# Nanobody mutations at the surface of a GNAT acetyltransferase

The target is a GNAT family acetyltransferase from Roseobacteraceae, possibly one domain of the full protein. Its site is largely helical, with neighboring loop and strand residues, and mixes hydrophobic and charged side chains. The binder is a 119-residue nanobody. All structures and binding outcomes here are computed predictions, not laboratory measurements.

Target sequence: MIRDATFVDWPAVDRMARQFRDSAAPWIAYEPARFRRTFDALVVQEHGCALMLENGKGILMAIALPSPFSGELVAQEIMWWIEPEARGRGREMLDAYETWARAIGAMRCGVTCLDDRTANLFARRGYERAELAYRVY

Starting nanobody: QVQLVESGGGLVQAGGSLRLSCTASGRTSSIRAIAWFRQAPGKEREFLATVLYRDDKTYYMDSVKGRFTISRDKGKNTVYLQMDSLKPEDTAVYYCTAYAADEILGSYWGQGTQVTVSS

In silico complex, binder last:
Amino acid sequence: MIRDATFVDWPAVDRMARQFRDSAAPWIAYEPARFRRTFDALVVQEHGCALMLENGKGILMAIALPSPFSGELVAQEIMWWIEPEARGRGREMLDAYETWARAIGAMRCGVTCLDDRTANLFARRGYERAELAYRVY
Amino acid sequence: QVQLVESGGGLVQAGGSLRLSCTASGRTSSIRAIAWFRQAPGKEREFLATVLYRDDKTYYMDSVKGRFTISRDKGKNTVYLQMDSLKPEDTAVYYCTAYAADEILGSYWGQGTQVTVSS
Repeated sequence: MIRDATFVDWPAVDRMARQFRDSAAPWIAYEPARFRRTFDALVVQEHGCALMLENGKGILMAIALPSPFSGELVAQEIMWWIEPEARGRGREMLDAYETWARAIGAMRCGVTCLDDRTANLFARRGYERAELAYRVY
Repeated sequence: QVQLVESGGGLVQAGGSLRLSCTASGRTSSIRAIAWFRQAPGKEREFLATVLYRDDKTYYMDSVKGRFTISRDKGKNTVYLQMDSLKPEDTAVYYCTAYAADEILGSYWGQGTQVTVSS
């Protein structure tokens, strides 16, 4: 069962954010107090999304913002992490995310791919590659 | 923008009670939730309780559940934290924070009110 996160889920979210950073995105600076504010905001904002697996071992966080080109709402996943004990539940979480995006009227629903395994998952699901992102530092 | 002012702190003996107030001003219609945090000397800021404006649902950390009650007075733009059965371990600066639509990935903070619980 996928459920909405609440403020008391923070310890599990903090744990999973650290796992995500350490395993998938080691270049990201992680400041727990700052990320807590982001998480709390997504829990309460109309265009914020924070979804958890019922066992507390999976989190998907997303936000919908107006496109700078058209003003239409575009949903974008910020972080998606599933602990090893709950692997295989990814499709279920993506279904909930996509359902949320449609319910708030987002015209588009996006994800960020950080490795080839997740790229293959998204491709099989019908996502199209939209861009390549580059960084310095 | 939203401004928050905490009040109601002070000195109280163990077992006593205090009621803290968090009064909001500015663009208060944008507020979506108010939460209480505290920070004891040498410790990290700790979440305590929150109230969601959309449905008045409340959530509490286990350490304060049953002793602390968060409530809201819509007419006064004020959120209260009723603190009962106070312990010396509750000594800290207490902060309220507001999550508002105009600060999408953040929150507004008050300046804090000191609570001191003597043995």

Numbering runs sequentially along each chain rather than following an antibody scheme. Every mutation is in the binder, and each variant is built on and compared with the best design so far.

## CDR3 and CDR2 along the helical face

What do L105→E and S107→A do together? In CDR3, L105 packs against target L42 and I63 and makes a backbone hydrogen bond to R34, while S107 grazes target R37.

Result: The variant ranks about the same and is not kept. E105 forms a salt bridge with target R34 and a backbone hydrogen bond to R37, but the packing on L42 and I63 disappears. Polar gains may offset hydrophobic losses.

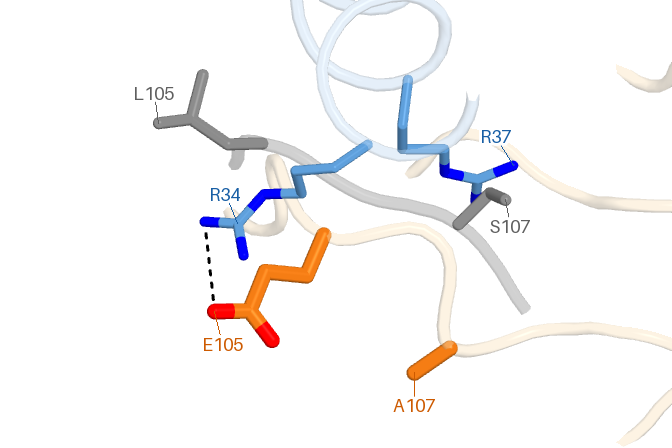
L105→E and S107→A near target R34 and R37, with old side chains gray, new ones orange and target residues blue. Here and below, any dashes link polar atoms that lie close in one sampled model; a bond that most other predictions lack is treated as absent in the text.

How does T50→P with I104→V fare? T50, in CDR2, rests on target F7, and I104, in CDR3, on target I63.

Result: The calculation strongly disfavors the pair and finds no reliable pose. Proline may distort the backbone, or valine may fall short of its partner.

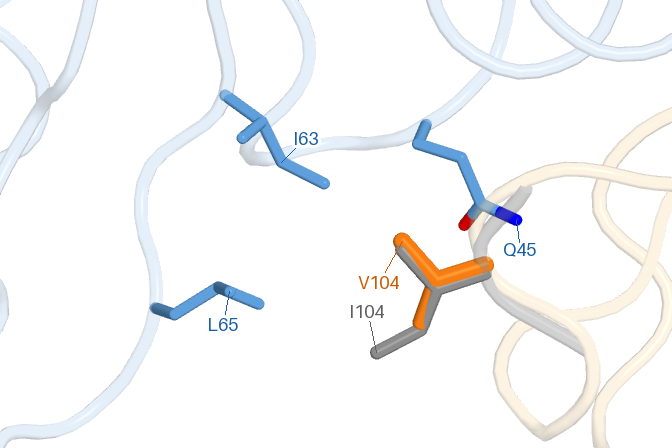
I104→V beside target Q45, I63 and L65.

What about Y59→F with Y99→P? Y59, in CDR2, touches target T6. Y99, in CDR3, packs on target F7, D40, A41 and V44 and hydrogen-bonds to D40.

Result: This variant ranks far worse, with no dependable placement. Proline removes a ring and a hydrogen bond and constrains the backbone, though the hydroxyl lost at 59 could also matter.

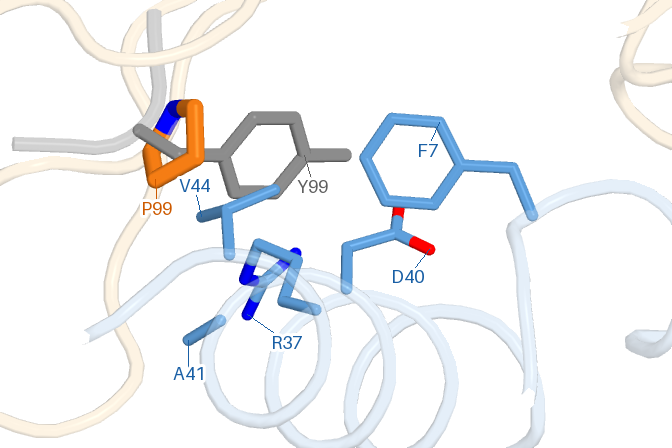
Y99→P among target F7, R37, D40, A41 and V44.

What happens with A33→Y and T50→F? A33, in CDR1, lies against target V44, and T50 against target F7.

Result: The design is far inferior by the score, and its pose is uncertain. Either ring may overcrowd a space that a small side chain already fills.

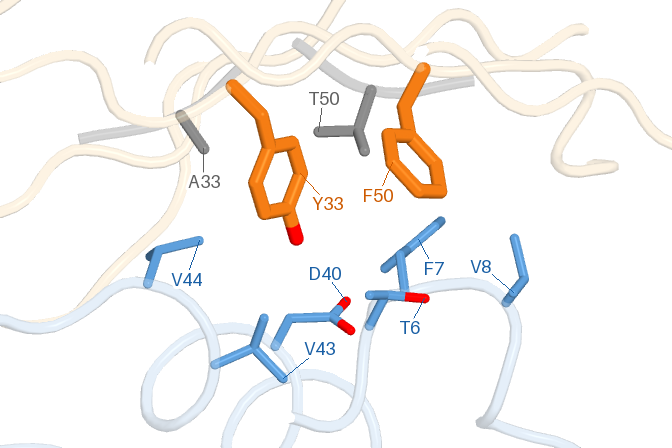
A33→Y and T50→F near target F7, V43 and V44.

What does Y99→I do alone? The tyrosine spans target F7, A41 and V44 and bonds to D40.

Result: A much weaker binder is expected, and no convincing complex emerges. Isoleucine lacks the flat ring and hydroxyl, so being hydrophobic appears insufficient here.

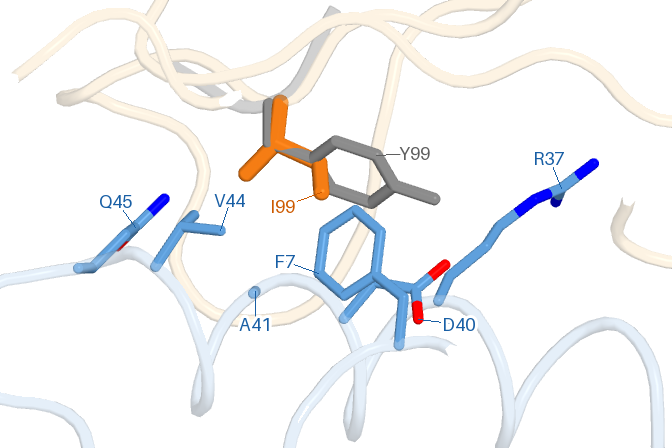
Y99→I facing target F7, D40, A41 and V44.

And Y59→R, at the tyrosine that rests on target T6?

Result: It ranks far worse, without a trustworthy pose. So modest a contact hardly explains the drop; the ring may also support the nanobody's own surface.

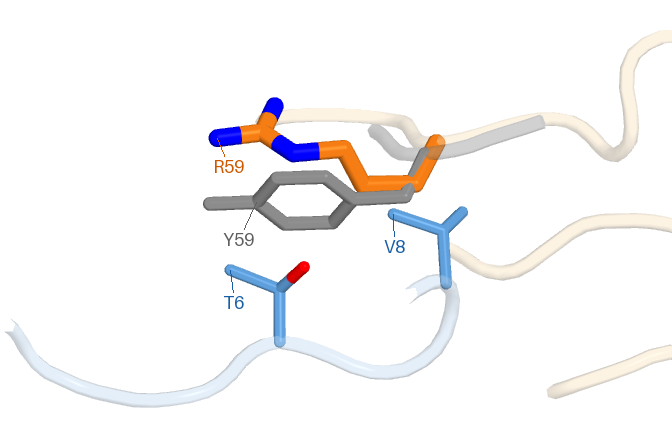
Y59→R beside target T6 and V8.

How do Y99→K and I104→L combine? Y99 hydrogen-bonds to target D40, and I104 packs on target I63.

Result: The pair is heavily disfavored by the calculation, which cannot place it reliably. Lysine could in principle pair with D40 but probably cannot replace the ring's packing. Leucine's share is unknown.

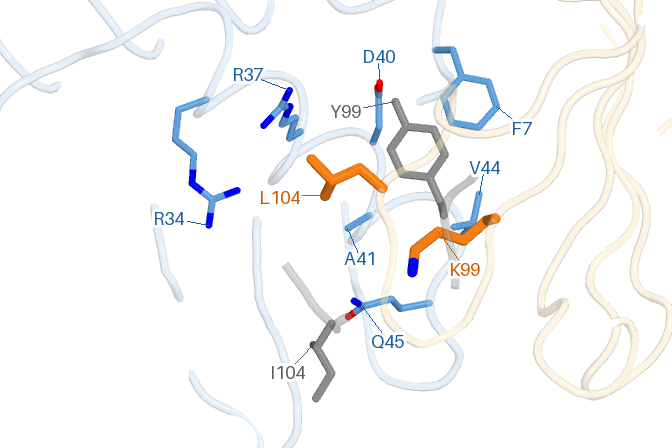
Y99→K and I104→L near target F7, D40, V44 and Q45.

What follows from T50→S with Y108→I? T50 touches target F7, while Y108, in CDR3, has no consistent partner on the target.

Result: The variant ranks better and becomes the best design so far. S50 still meets target F7, and I108 makes no lasting contact. Binder L52 now packs on target F7 and V44, and binder I104 on A41, although binder L105 leaves L42 and I63. Smaller side chains may let the loops settle differently, but neither mutation can be credited separately.

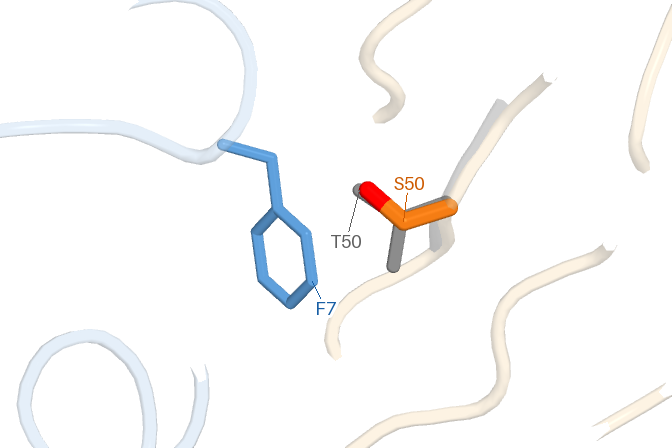
T50→S next to target F7.

## Around target D40, R37 and Q45

With S50 and I108 in place, what do Y99→F and S107→V do? Y99 packs around target D40 and bonds to it; S107 only brushes target R37.

Result: By the score this design is far inferior, with no credible pose. Phenylalanine keeps the ring but not the hydroxyl, which suggests the hydrogen bond matters, though valine could be responsible too.

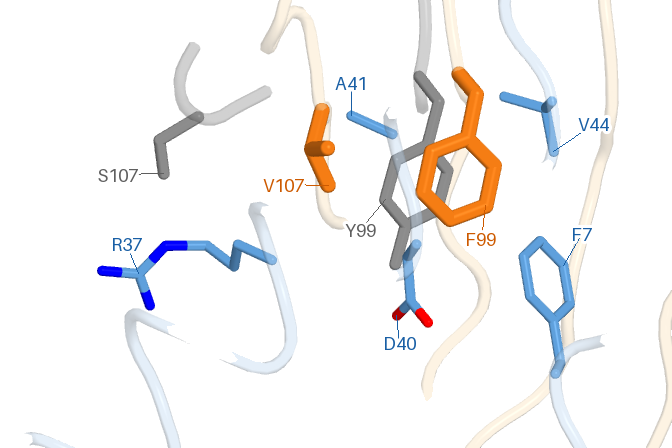
Y99→F and S107→V near target F7, R37, D40 and V44.

How does L52→E with Y99→D fare? Both original residues pack on target F7 and V44.

Result: Binding is expected to be far weaker, and the pose is unresolved. Both mutations bring charge to a hydrophobic patch, and target D40 may repel the aspartate.

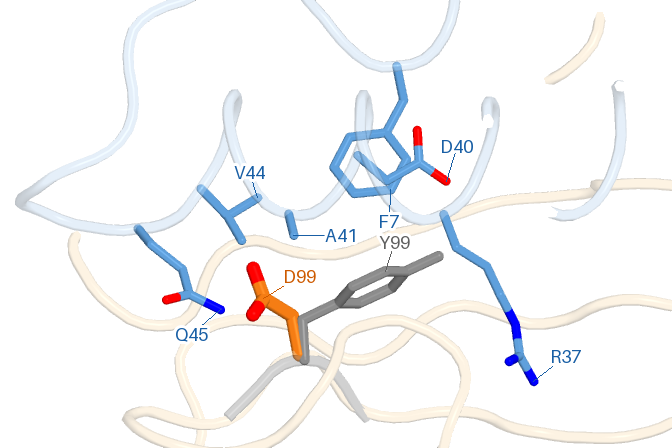
Y99→D near target F7, D40 and V44.

What about A100→S with S107→E? In CDR3, the A100 backbone hydrogen-bonds to target Q45, and S107 lightly touches target R37.

Result: The calculation favors this pair, and both mutations are carried forward. S100 keeps the backbone bond, while E107 forms a salt bridge with target R34 and packs on R37. Binder L105 regains target I63, and binder I104 loses A41. Matching an acid to these arginines is a plausible reason, although the serine may contribute.

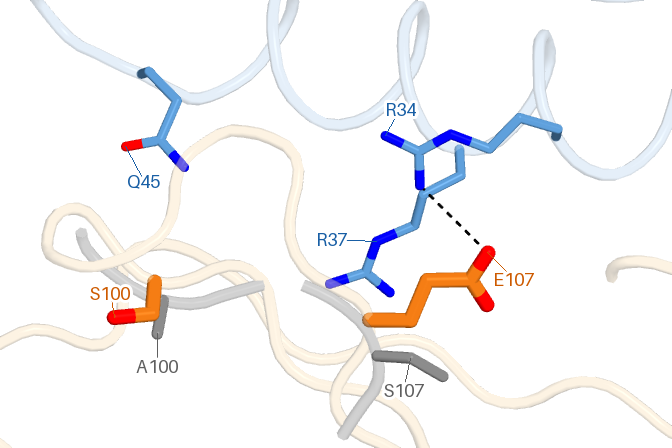
S107→E and A100→S with target R34, R37 and Q45.

What does Y99→E do on this background? The tyrosine now packs on target R37 as well as F7, D40, A41 and V44.

Result: The variant ranks much worse and has no well-defined pose. Despite the nearby arginine, glutamate probably suffers from losing the ring and facing the acidic D40.

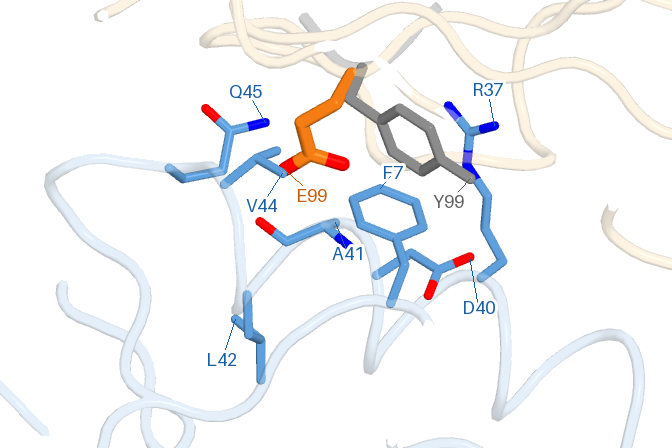
Y99→E among target F7, R37, D40 and V44.

How do Y99→H and I104→L perform? Y99 bonds to target D40, and I104 now lies against target Q45 and I63.

Result: They are strongly disfavored by the calculation, leaving the placement uncertain. Histidine may be too short to both pack and bond as tyrosine does, but leucine again clouds the reading.

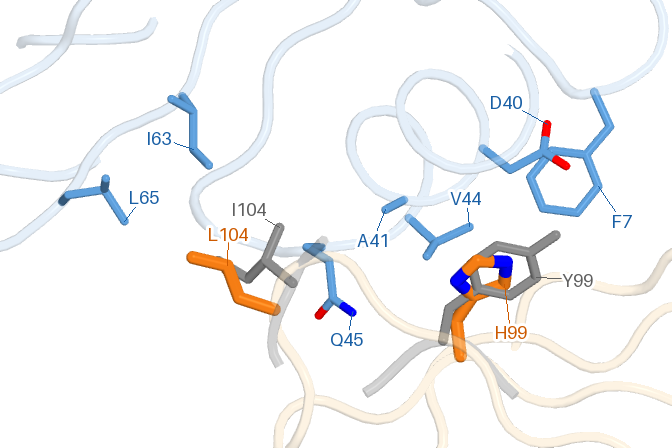
Y99→H and I104→L near target F7, D40, Q45 and I63.

## CDR3 between target R34, E46 and I63

What happens with L105→V? The leucine packs on target T38 and I63, and its backbone bonds to R34.

Result: The design is far inferior by the score. V105 packs only on target R34, without the backbone bond. Binder E107 loses its salt bridge, and binder I104 leaves target Q45. The short, branched side chain seems unable to hold the loop in position.

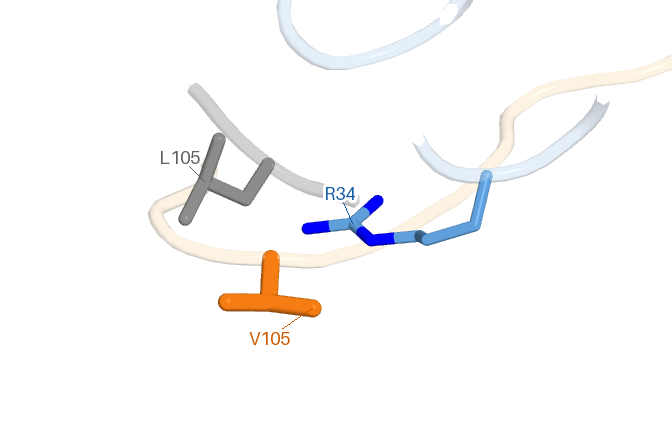
L105→V beside target R34.

What do S50→T and A101→E do together? S50 sits on target F7, and A101, in CDR3, skims target Q45.

Result: The variant ranks worse and is set aside. T50 still touches target F7. E101 packs on target Q45 and E46 and hydrogen-bonds to the E46 backbone, but brings two negative charges close together. Binder R32 loses its salt bridge to E46, and binder L105 its contact with I63. Repulsion may outweigh the new contacts, or undoing the earlier serine mutation may carry a cost.

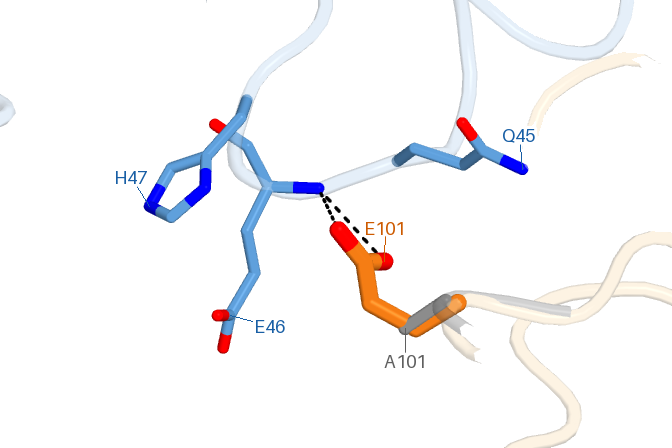
A101→E near target Q45, E46 and H47.

And Y99→D with I108→L? Y99 packs and hydrogen-bonds at target D40, whereas I108 just reaches target R37.

Result: A far weaker binder is expected, with no reliable complex. The loss of tyrosine is the likelier cause, given the other variants at 99, though leucine's effect is not isolated.

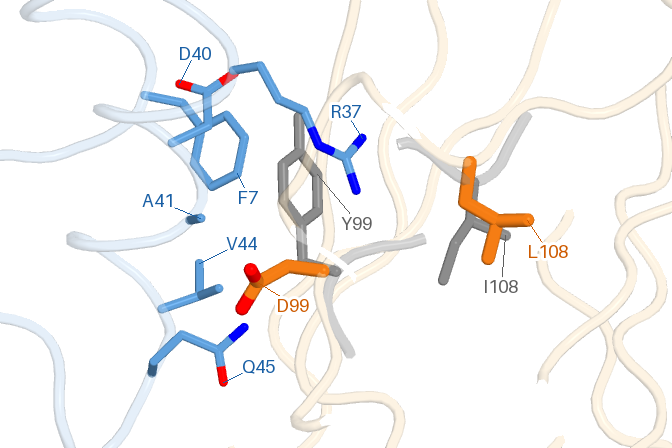
Y99→D facing target F7, R37, D40 and V44.

What does L105→F do, where leucine meets target T38 and I63 and bonds through its backbone to R34?

Result: The calculation favors it, and it is kept. F105 preserves those contacts and adds packing on target A41 and L42. The larger ring probably fills this hydrophobic patch more completely.

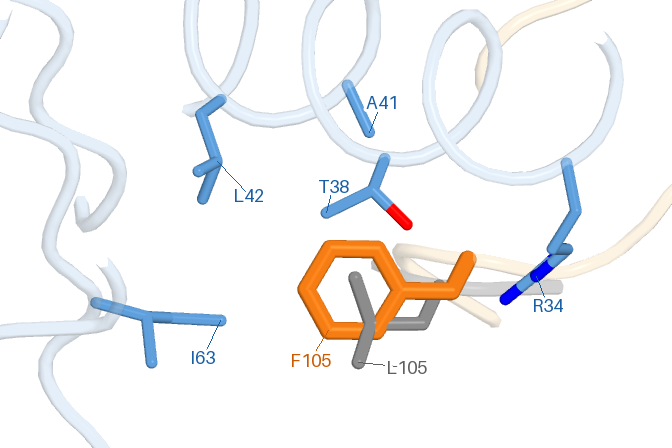
L105→F among target R34, T38, A41, L42 and I63.

## What this target wants from a binder

The best design overall carries T50→S, A100→S, L105→F, S107→E and Y108→I. It ranks far better than the start, and its interface is predicted with confidence.

Final nanobody: QVQLVESGGGLVQAGGSLRLSCTASGRTSSIRAIAWFRQAPGKEREFLASVLYRDDKTYYMDSVKGRFTISRDKGKNTVYLQMDSLKPEDTAVYYCTAYSADEIFGEIWGQGTQVTVSS

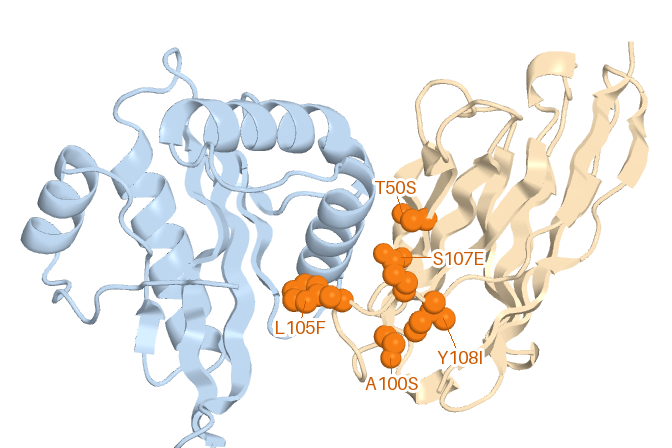
The final complex, with the target pale blue, the binder pale orange and the mutated side chains as orange spheres.

The predictions favor tyrosine at binder position 99, packing on target F7, R37 and V44 while hydrogen-bonding to D40. Every variant replacing it ranks far worse, including those that change nothing else. At 105 they favor a large hydrophobic side chain against target T38, A41, L42 and I63: phenylalanine outranks leucine, and valine falls far behind.

Binder A33, F47, S50 and L52 cover the target's F7 and V44 patch, apparently best with small side chains at 33 and 50. The favored design also keeps binder Y59 on target T6 and I104 on I63. Its charges are complementary, with binder E107 meeting target R34 and binder R32 meeting target E46, while the CDR3 backbone bonds to target R34, R37 and Q45.

The predictions argue against replacing Y99, shortening 105 to valine or putting arginine at 59. Less firmly, because these mutations come only in pairs, they discourage rings at 33 and 50, proline at 50, changes to I104, and acids at 52 or beside target E46.